# Substitution series on a minibinder for a DUF2442 protein

The target is a bacterial DUF2442 domain-containing protein.

Target sequence: MYYDIRDFKHLEGYQVELKFDDSRTGIVDFGRYVNRGGVFSRFADMEYFRQAAIESGVLCWPGGVDIAPETLYHEATGEPLPMWMHDEGQGEAA

Starting binder: SMEERVRERFERTLEKFREENGELSYKTLQDLKDFMKPNLDEEEKKVFRKIFRDHMKEVMEEMERQ

Structure prediction before any mutation:
């Protein structure tokens, strides 16, 4: 799918540059996820956060934590999600 | 195999959610994912991630056909 994550690069802090299947790129500051807590509480540990990997086009962390790639595509590129994906909850992670 | 077991569980859960909600919306599919993941170990979650992604791809293609 066009919003599959194909590559990523850690920048300063929680900033990560993402590259998608459609060759678009963008920077997402994952500090916003640290503030959410819950399944993302371990993001406060930078050693854990840097263990990100791509599995099946999805950015994920040890313990099965992941974030919907369509959500990251929107955050990174500003491109709107398809209308059928619009709901009050937005693309929830985890 | 574990993959077959995870797939069967996904299909059963899909059927159950479809019966309760009718046509599955994006939100309902995300709710299904959140329902299943806590009951899976790490290896099962890897397999489930692929299965769920492939299903989302099929739904996406269907929506694009209108």
């Amino acid at each position: 799918m066009y919003y599959d994550i194909r590559d990523f690069k850690h920048l300063e802090g929680y900033q990560v540059e993402l590259k998608f299947d459609d060759s678009r790129t963008g920077i997402v500051d994952f500090g916003r996820y640290v503030n959410r807590g819950g399944v993302f509480s371990r993001f406060a540990d930078m050693e854990y956060f840097r263990q990100a990997a791509i599995e099946s086009g999805v950015l994920c962390w040890p313990g099965g934590v992941d974030i919907a790639p369509e959500t990251l595509y929107h955050e990174a590129t500003g491109e709107p999600l398809p209308m059928w994906m619009h709901d009050e909850g937005q693309g929830e992670a985890a | 195999s574990m993959e077959e077991r995870v797939r069967e569980r996904f299909e059963r859960t899909l059927e159950k959610f479809r019966e309760e909600n009718g046509e599955l919306s994006y939100k309902t599919l995300q709710d299904l994912k959140d329902f299943m993941k806590p009951n899976l170990d790490e290896e099962e979650k890897k397999v489930f991630r692929k299965i769920f992604r492939d299903h989302m791809k099929e739904v996406m293609e269907e929506m694009e056909r209108q």

All structures and outcomes are computed rather than measured, with each effect taken from a comparison of predicted interfaces.

## Round 1

With tyrosine in place of the binder's Arg49 and glutamine in place of Lys50, the modelled complex seems far more loosely bound. In the starting baseline, Arg49 on helix 3 forms salt bridges with target Glu55 and Asp66 and lies against Val58 and Cys60, while binder Lys50 only grazes target Ser56. The variant has no reliable placement. Losing arginine's charge pairing is the likelier cause, though the substitutions are not separated.

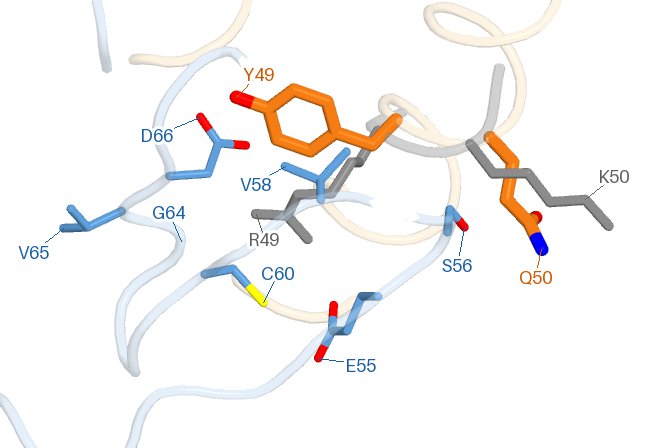
Tyr49 and Gln50 (orange) and the old side chains (gray) on the earlier pose, near target Glu55, Ser56 and Asp66 (blue). These views use one predicted model apiece and draw its polar contacts as dashes; the description keeps to bonds found in a majority of the models.

## Round 2

The variant with serine in place of Lys45 and aspartate in place of Glu61 is predicted to engage the target more strongly than the baseline does. On helix 3, Lys45 hydrogen-bonds to the backbone of target Gly63, whereas Ser45 just brushes target Gly64. Neither acid at binder position 61 makes a lasting contact here. The contacts do not explain the gain, and both substitutions carry forward.

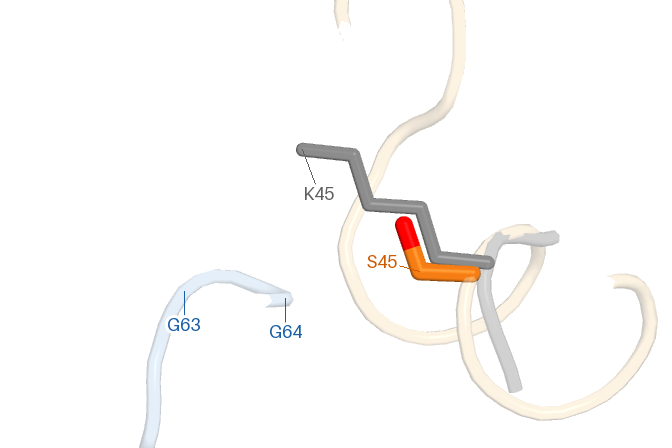
Serine in place of Lys45, near target Gly63 and Gly64.

## Round 3

Lysine in place of Arg49 brings a steep decline in predicted affinity. Arginine rests on target Glu55, Val58 and Cys60 and pairs with Asp66, while the lysine variant finds no convincing pose. Since the charge is preserved, this strand surface probably needs arginine's reach or its flat guanidinium group.

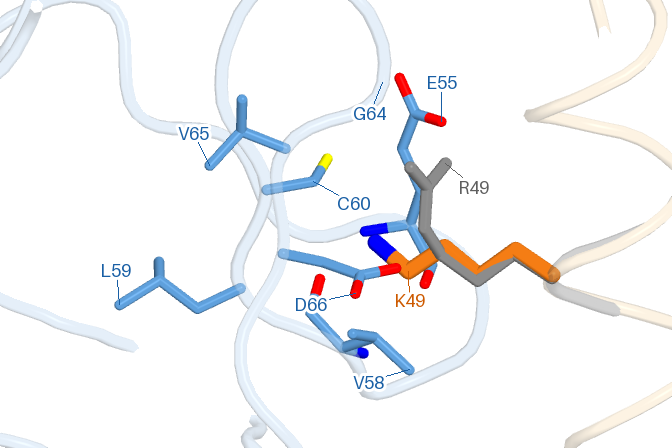
Lysine in place of Arg49 on the earlier pose, near target Glu55, Val58, Cys60 and Asp66.

## Round 4

Isoleucine in place of Leu32 is predicted to stabilize the complex. Neither side chain at this helix 2 position touches the target consistently, so the effect may be indirect, perhaps through packing within the binder. Ile32 joins the baseline.

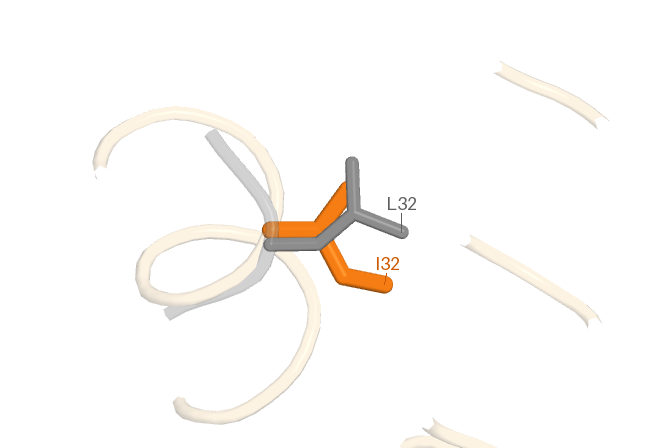
Isoleucine in place of Leu32, with no target residue close enough to draw.

## Round 5

Tyrosine in place of Asp34 and histidine in place of Glu42 greatly weaken predicted binding. Asp34 on helix 2 only skims target Ala94, and Glu42 on helix 3 skims target Pro62 and Gly63. The variant cannot be placed with confidence, which such light contacts do not explain. Either substitution could be responsible.

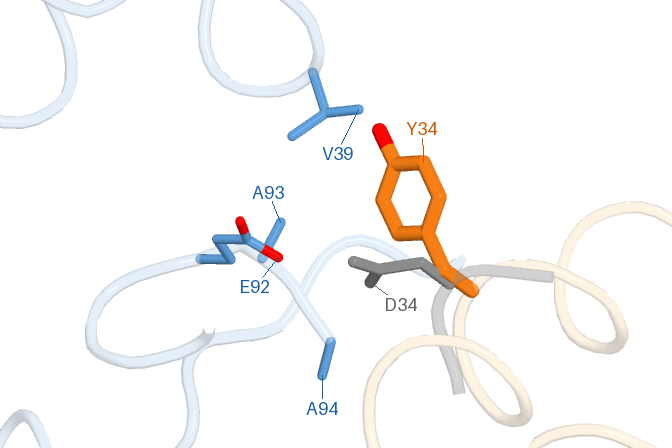
Tyrosine in place of Asp34, near target Val39, Glu92 and Ala94.

## Round 6

With histidine in place of Lys27, the modelled complex seems much more loosely bound. Lys27 on helix 2 makes only glancing contact with target Glu88, and the variant's pose is uncertain. A shorter, mostly neutral histidine may give up attraction to this acidic stretch of the target.

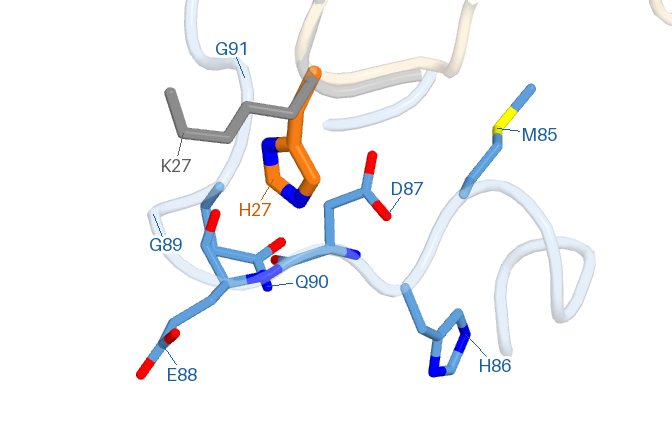
Histidine in place of Lys27 on the earlier pose, near target Asp87 and Glu88.

## Round 7

The variant with lysine in place of Ser45 is predicted to engage the target far less strongly than the baseline does. Ser45 has no persistent contact, yet restoring the starting residue leaves no dependable pose. This supports serine at position 45 in the current background, although the contacts offer no reason.

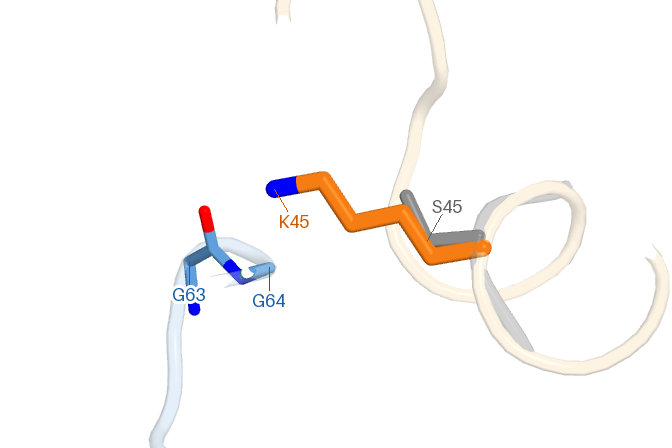
Lysine in place of Ser45 on the earlier pose, near target Gly63 and Gly64.

## Round 8

Glutamate in place of Asp34 brings a large decline in computed affinity. Asp34 lightly touches target Ala94, and the variant has no settled placement. The charge is unchanged, so side-chain length may matter, but the contacts do not show how.

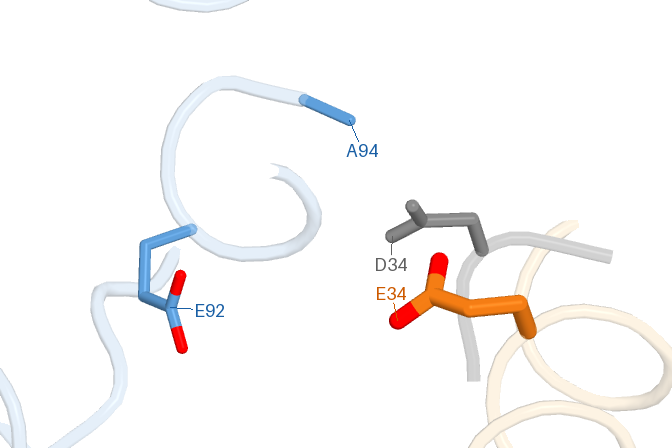
Glutamate in place of Asp34, near target Glu92 and Ala94.

## Round 9

Arginine in place of Lys37 is predicted to stabilize the complex greatly. Lys37 on helix 2 hydrogen-bonds to the target backbone at Gly64 and Ala94 and forms a salt bridge with Asp66. Arginine keeps only the bond to Gly64, but also packs against that glycine, whose exposed backbone may suit a planar group.

Elsewhere, binder Lys33 takes over target Asp66, while binder Glu42 and Arg53 gain hydrogen bonds to the backbones of target Gly63 and Tyr2, respectively. Arg53 releases target Ser56, and binder Lys57 and Met60 leave target Met1. The benefit may come from this wider rearrangement. Arg37 enters the baseline.

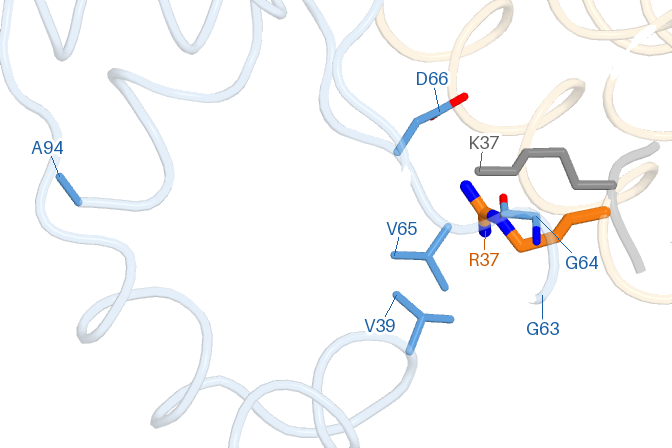
Arginine in place of Lys37, near target Gly64, Asp66 and Ala94.

## Round 10

Lysine in place of Arg37 and arginine in place of Met60 sharply weaken predicted binding. The first undoes the previous gain at target Gly64. The second puts a charge on helix 3 where methionine nestles among target Tyr2, Tyr3, Trp84 and Met85. No trustworthy pose emerges, and both may contribute.

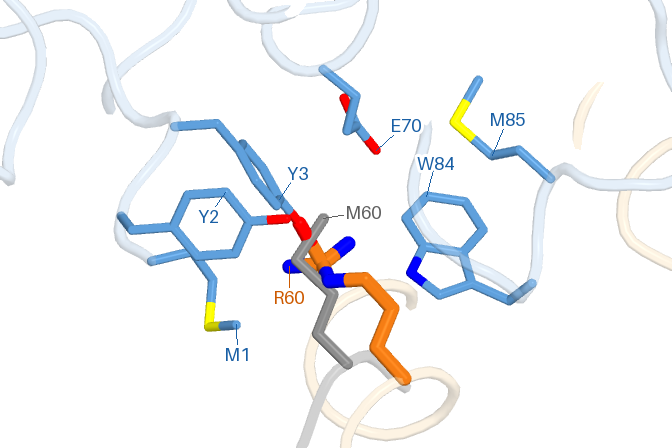
Arginine in place of Met60, near target Tyr2, Tyr3, Trp84 and Met85.

## Round 11

With arginine in place of Met60 alone, the modelled complex seems far more loosely bound. Arg60 keeps contact with target Trp84 but loses Tyr2, Tyr3 and Met85. Binder Met56 gains packing against Trp84, while binder Tyr26 and Glu64 let go of target Glu70 and Met1, respectively. This largely aromatic patch appears to prefer a nonpolar partner.

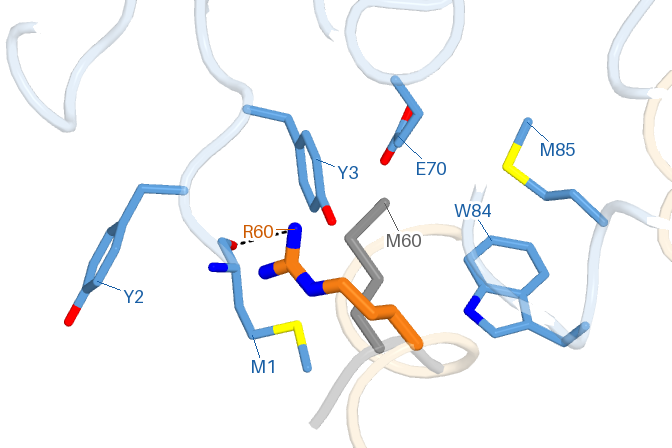
Arginine in place of Met60, with target Tyr2, Glu70 and Trp84.

## Round 12

The variant with asparagine in place of Arg49 and tyrosine in place of Arg53 is predicted to engage the target much less strongly than the baseline does. Arg49 pairs with target Glu55 and Asp66. A helical turn away, Arg53 pairs with target Asp4 and Glu70 and lies against Val58 and Pro69. The variant lacks a reliable pose, plausibly because neutral residues cannot complement these acids, though neither substitution is isolated.

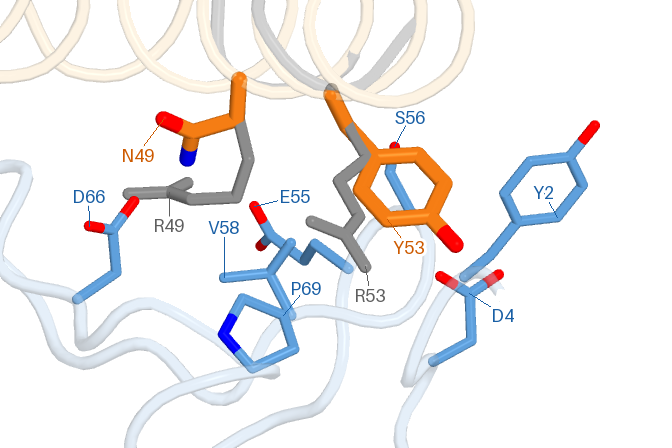
Binder Asn49 and Tyr53 on the earlier pose, near target Asp4, Glu55, Val58 and Asp66.

## Round 13

Leucine in place of Arg49 brings a large drop in expected affinity, with no clear pose. Leucine could in principle pack against target Val58 and Cys60, but cannot form arginine's salt bridges with Glu55 and Asp66. Taken with the lysine result, this suggests that the site needs both charge and shape.

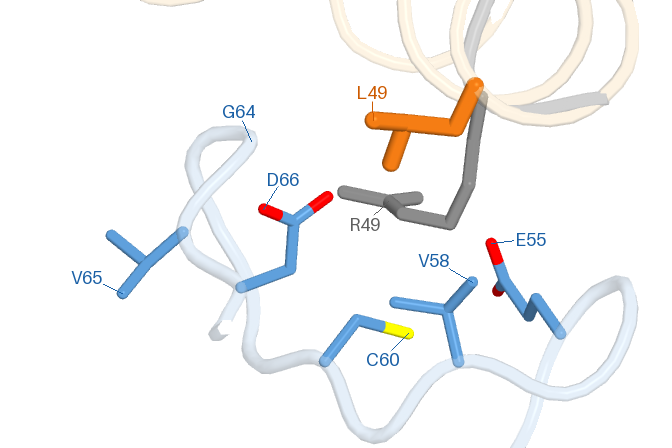
Leucine in place of Arg49 on the earlier pose, near target Glu55, Val58, Cys60 and Asp66.

## Round 14

Glutamine in place of Arg37 is predicted to destabilize the complex severely. Gln37 trades target Gly64 for packing against Val65 and hydrogen bonds to Asp66, and the binder shifts. Binder Leu24 reaches target Trp84 and binder Gln30 reaches target Arg36 and Ala68, but Tyr26 and Glu42 of the binder lose target Glu70 and Gly63, respectively. The new contacts apparently do not make up for the old arrangement.

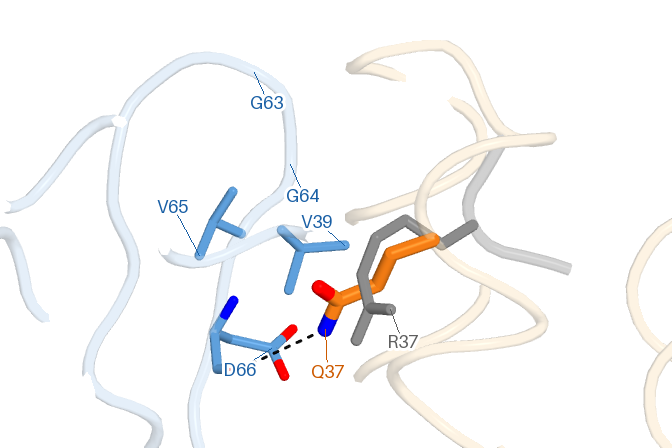
Glutamine in place of Arg37, near target Gly64, Val65 and Asp66.

## Round 15

Alanine in place of Met63 greatly weakens predicted binding. Both residues touch target Trp84 from helix 3, but a methyl group probably covers much less of the indole ring. Binder Glu64 also loses its bond to the backbone of target Met1. A new salt bridge from binder Arg37 to target Asp66 does not compensate.

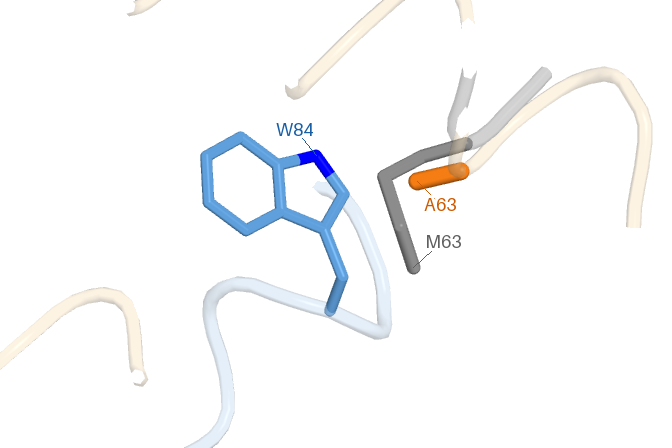
Alanine in place of Met63, beside target Trp84.

## Round 16

With threonine in place of Arg53 and arginine in place of Met60, the modelled complex seems much more loosely bound. The binder adopts a different pose. Thr53 bonds to the backbone of target Met1, without arginine's salt bridges to Asp4 and Glu70. Arg60 leaves the aromatic patch for target Ala68, Thr71 and a salt bridge with Glu70. Arg60 is already unfavorable alone, so threonine's share is unknown.

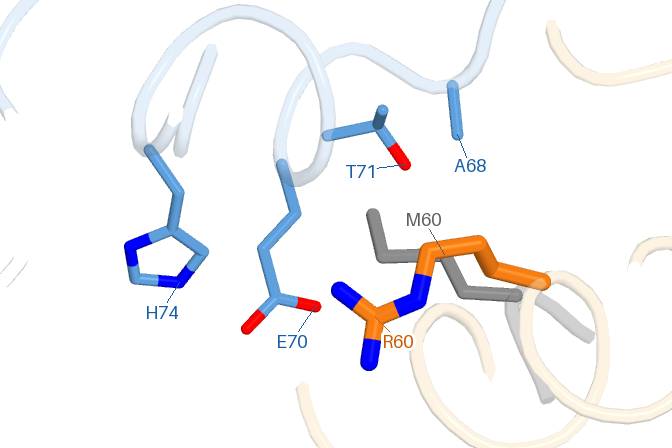
Arginine in place of Met60, with the old binder laid onto the new pose, near target Ala68, Glu70 and Thr71.

## Round 17

The variant with phenylalanine in place of Tyr26 and leucine in place of Arg37 is predicted to engage the target far less strongly than the baseline does. Tyr26 on helix 2 hydrogen-bonds to target Glu70 and rests against Trp84 and Met85. Phenylalanine lacks its hydroxyl, and leucine's side chain cannot bond to target Gly64 as arginine does. Either loss could explain why no credible pose appears.

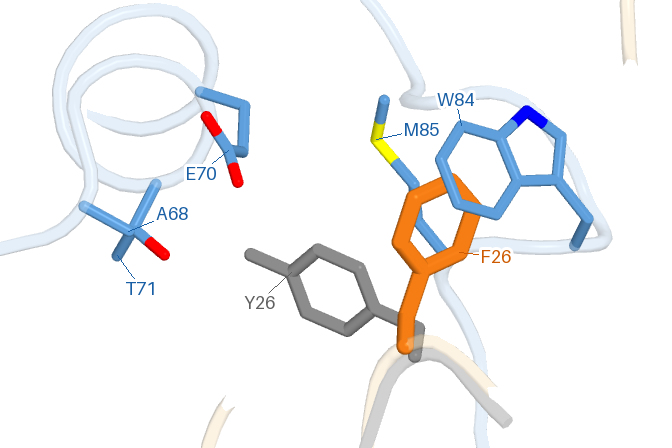
Phenylalanine in place of Tyr26 on the earlier pose, near target Glu70, Trp84 and Met85.

## Best design

The round 9 variant ranks highest, with predicted binding far better than the start's. It carries Ile32, Arg37, Ser45 and Asp61, and its interface is modelled with confidence.

Final binder: SMEERVRERFERTLEKFREENGELSYKTLQDIKDFMRPNLDEEESKVFRKIFRDHMKEVMDEMERQ

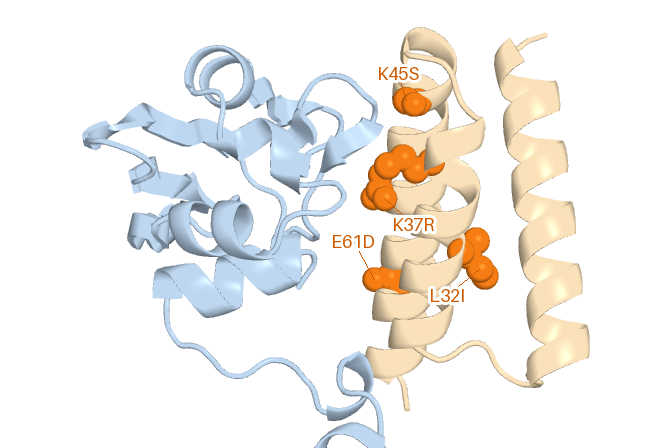
The final complex, with the target pale blue, the binder pale orange and side chains that differ from the start as orange spheres.

## What this target wants

The predictions favor arginine at binder position 49, facing target Glu55 and Asp66, and at position 37, against target Gly64. They also favor long nonpolar side chains, here methionines, at positions 60 and 63 around target Trp84. Binder Arg53 and Tyr26 supply a positive charge for target Asp4 and Glu70 and a hydroxyl for Glu70, although neither is varied alone.

Outside the main contacts, the predictions prefer Lys27, Ile32, Asp34 and Ser45 in the binder, for less clear reasons. They argue against a positive charge at position 60, a small residue at 63, and neutral residues at 37 or 49, where even lysine is a poor stand-in for arginine.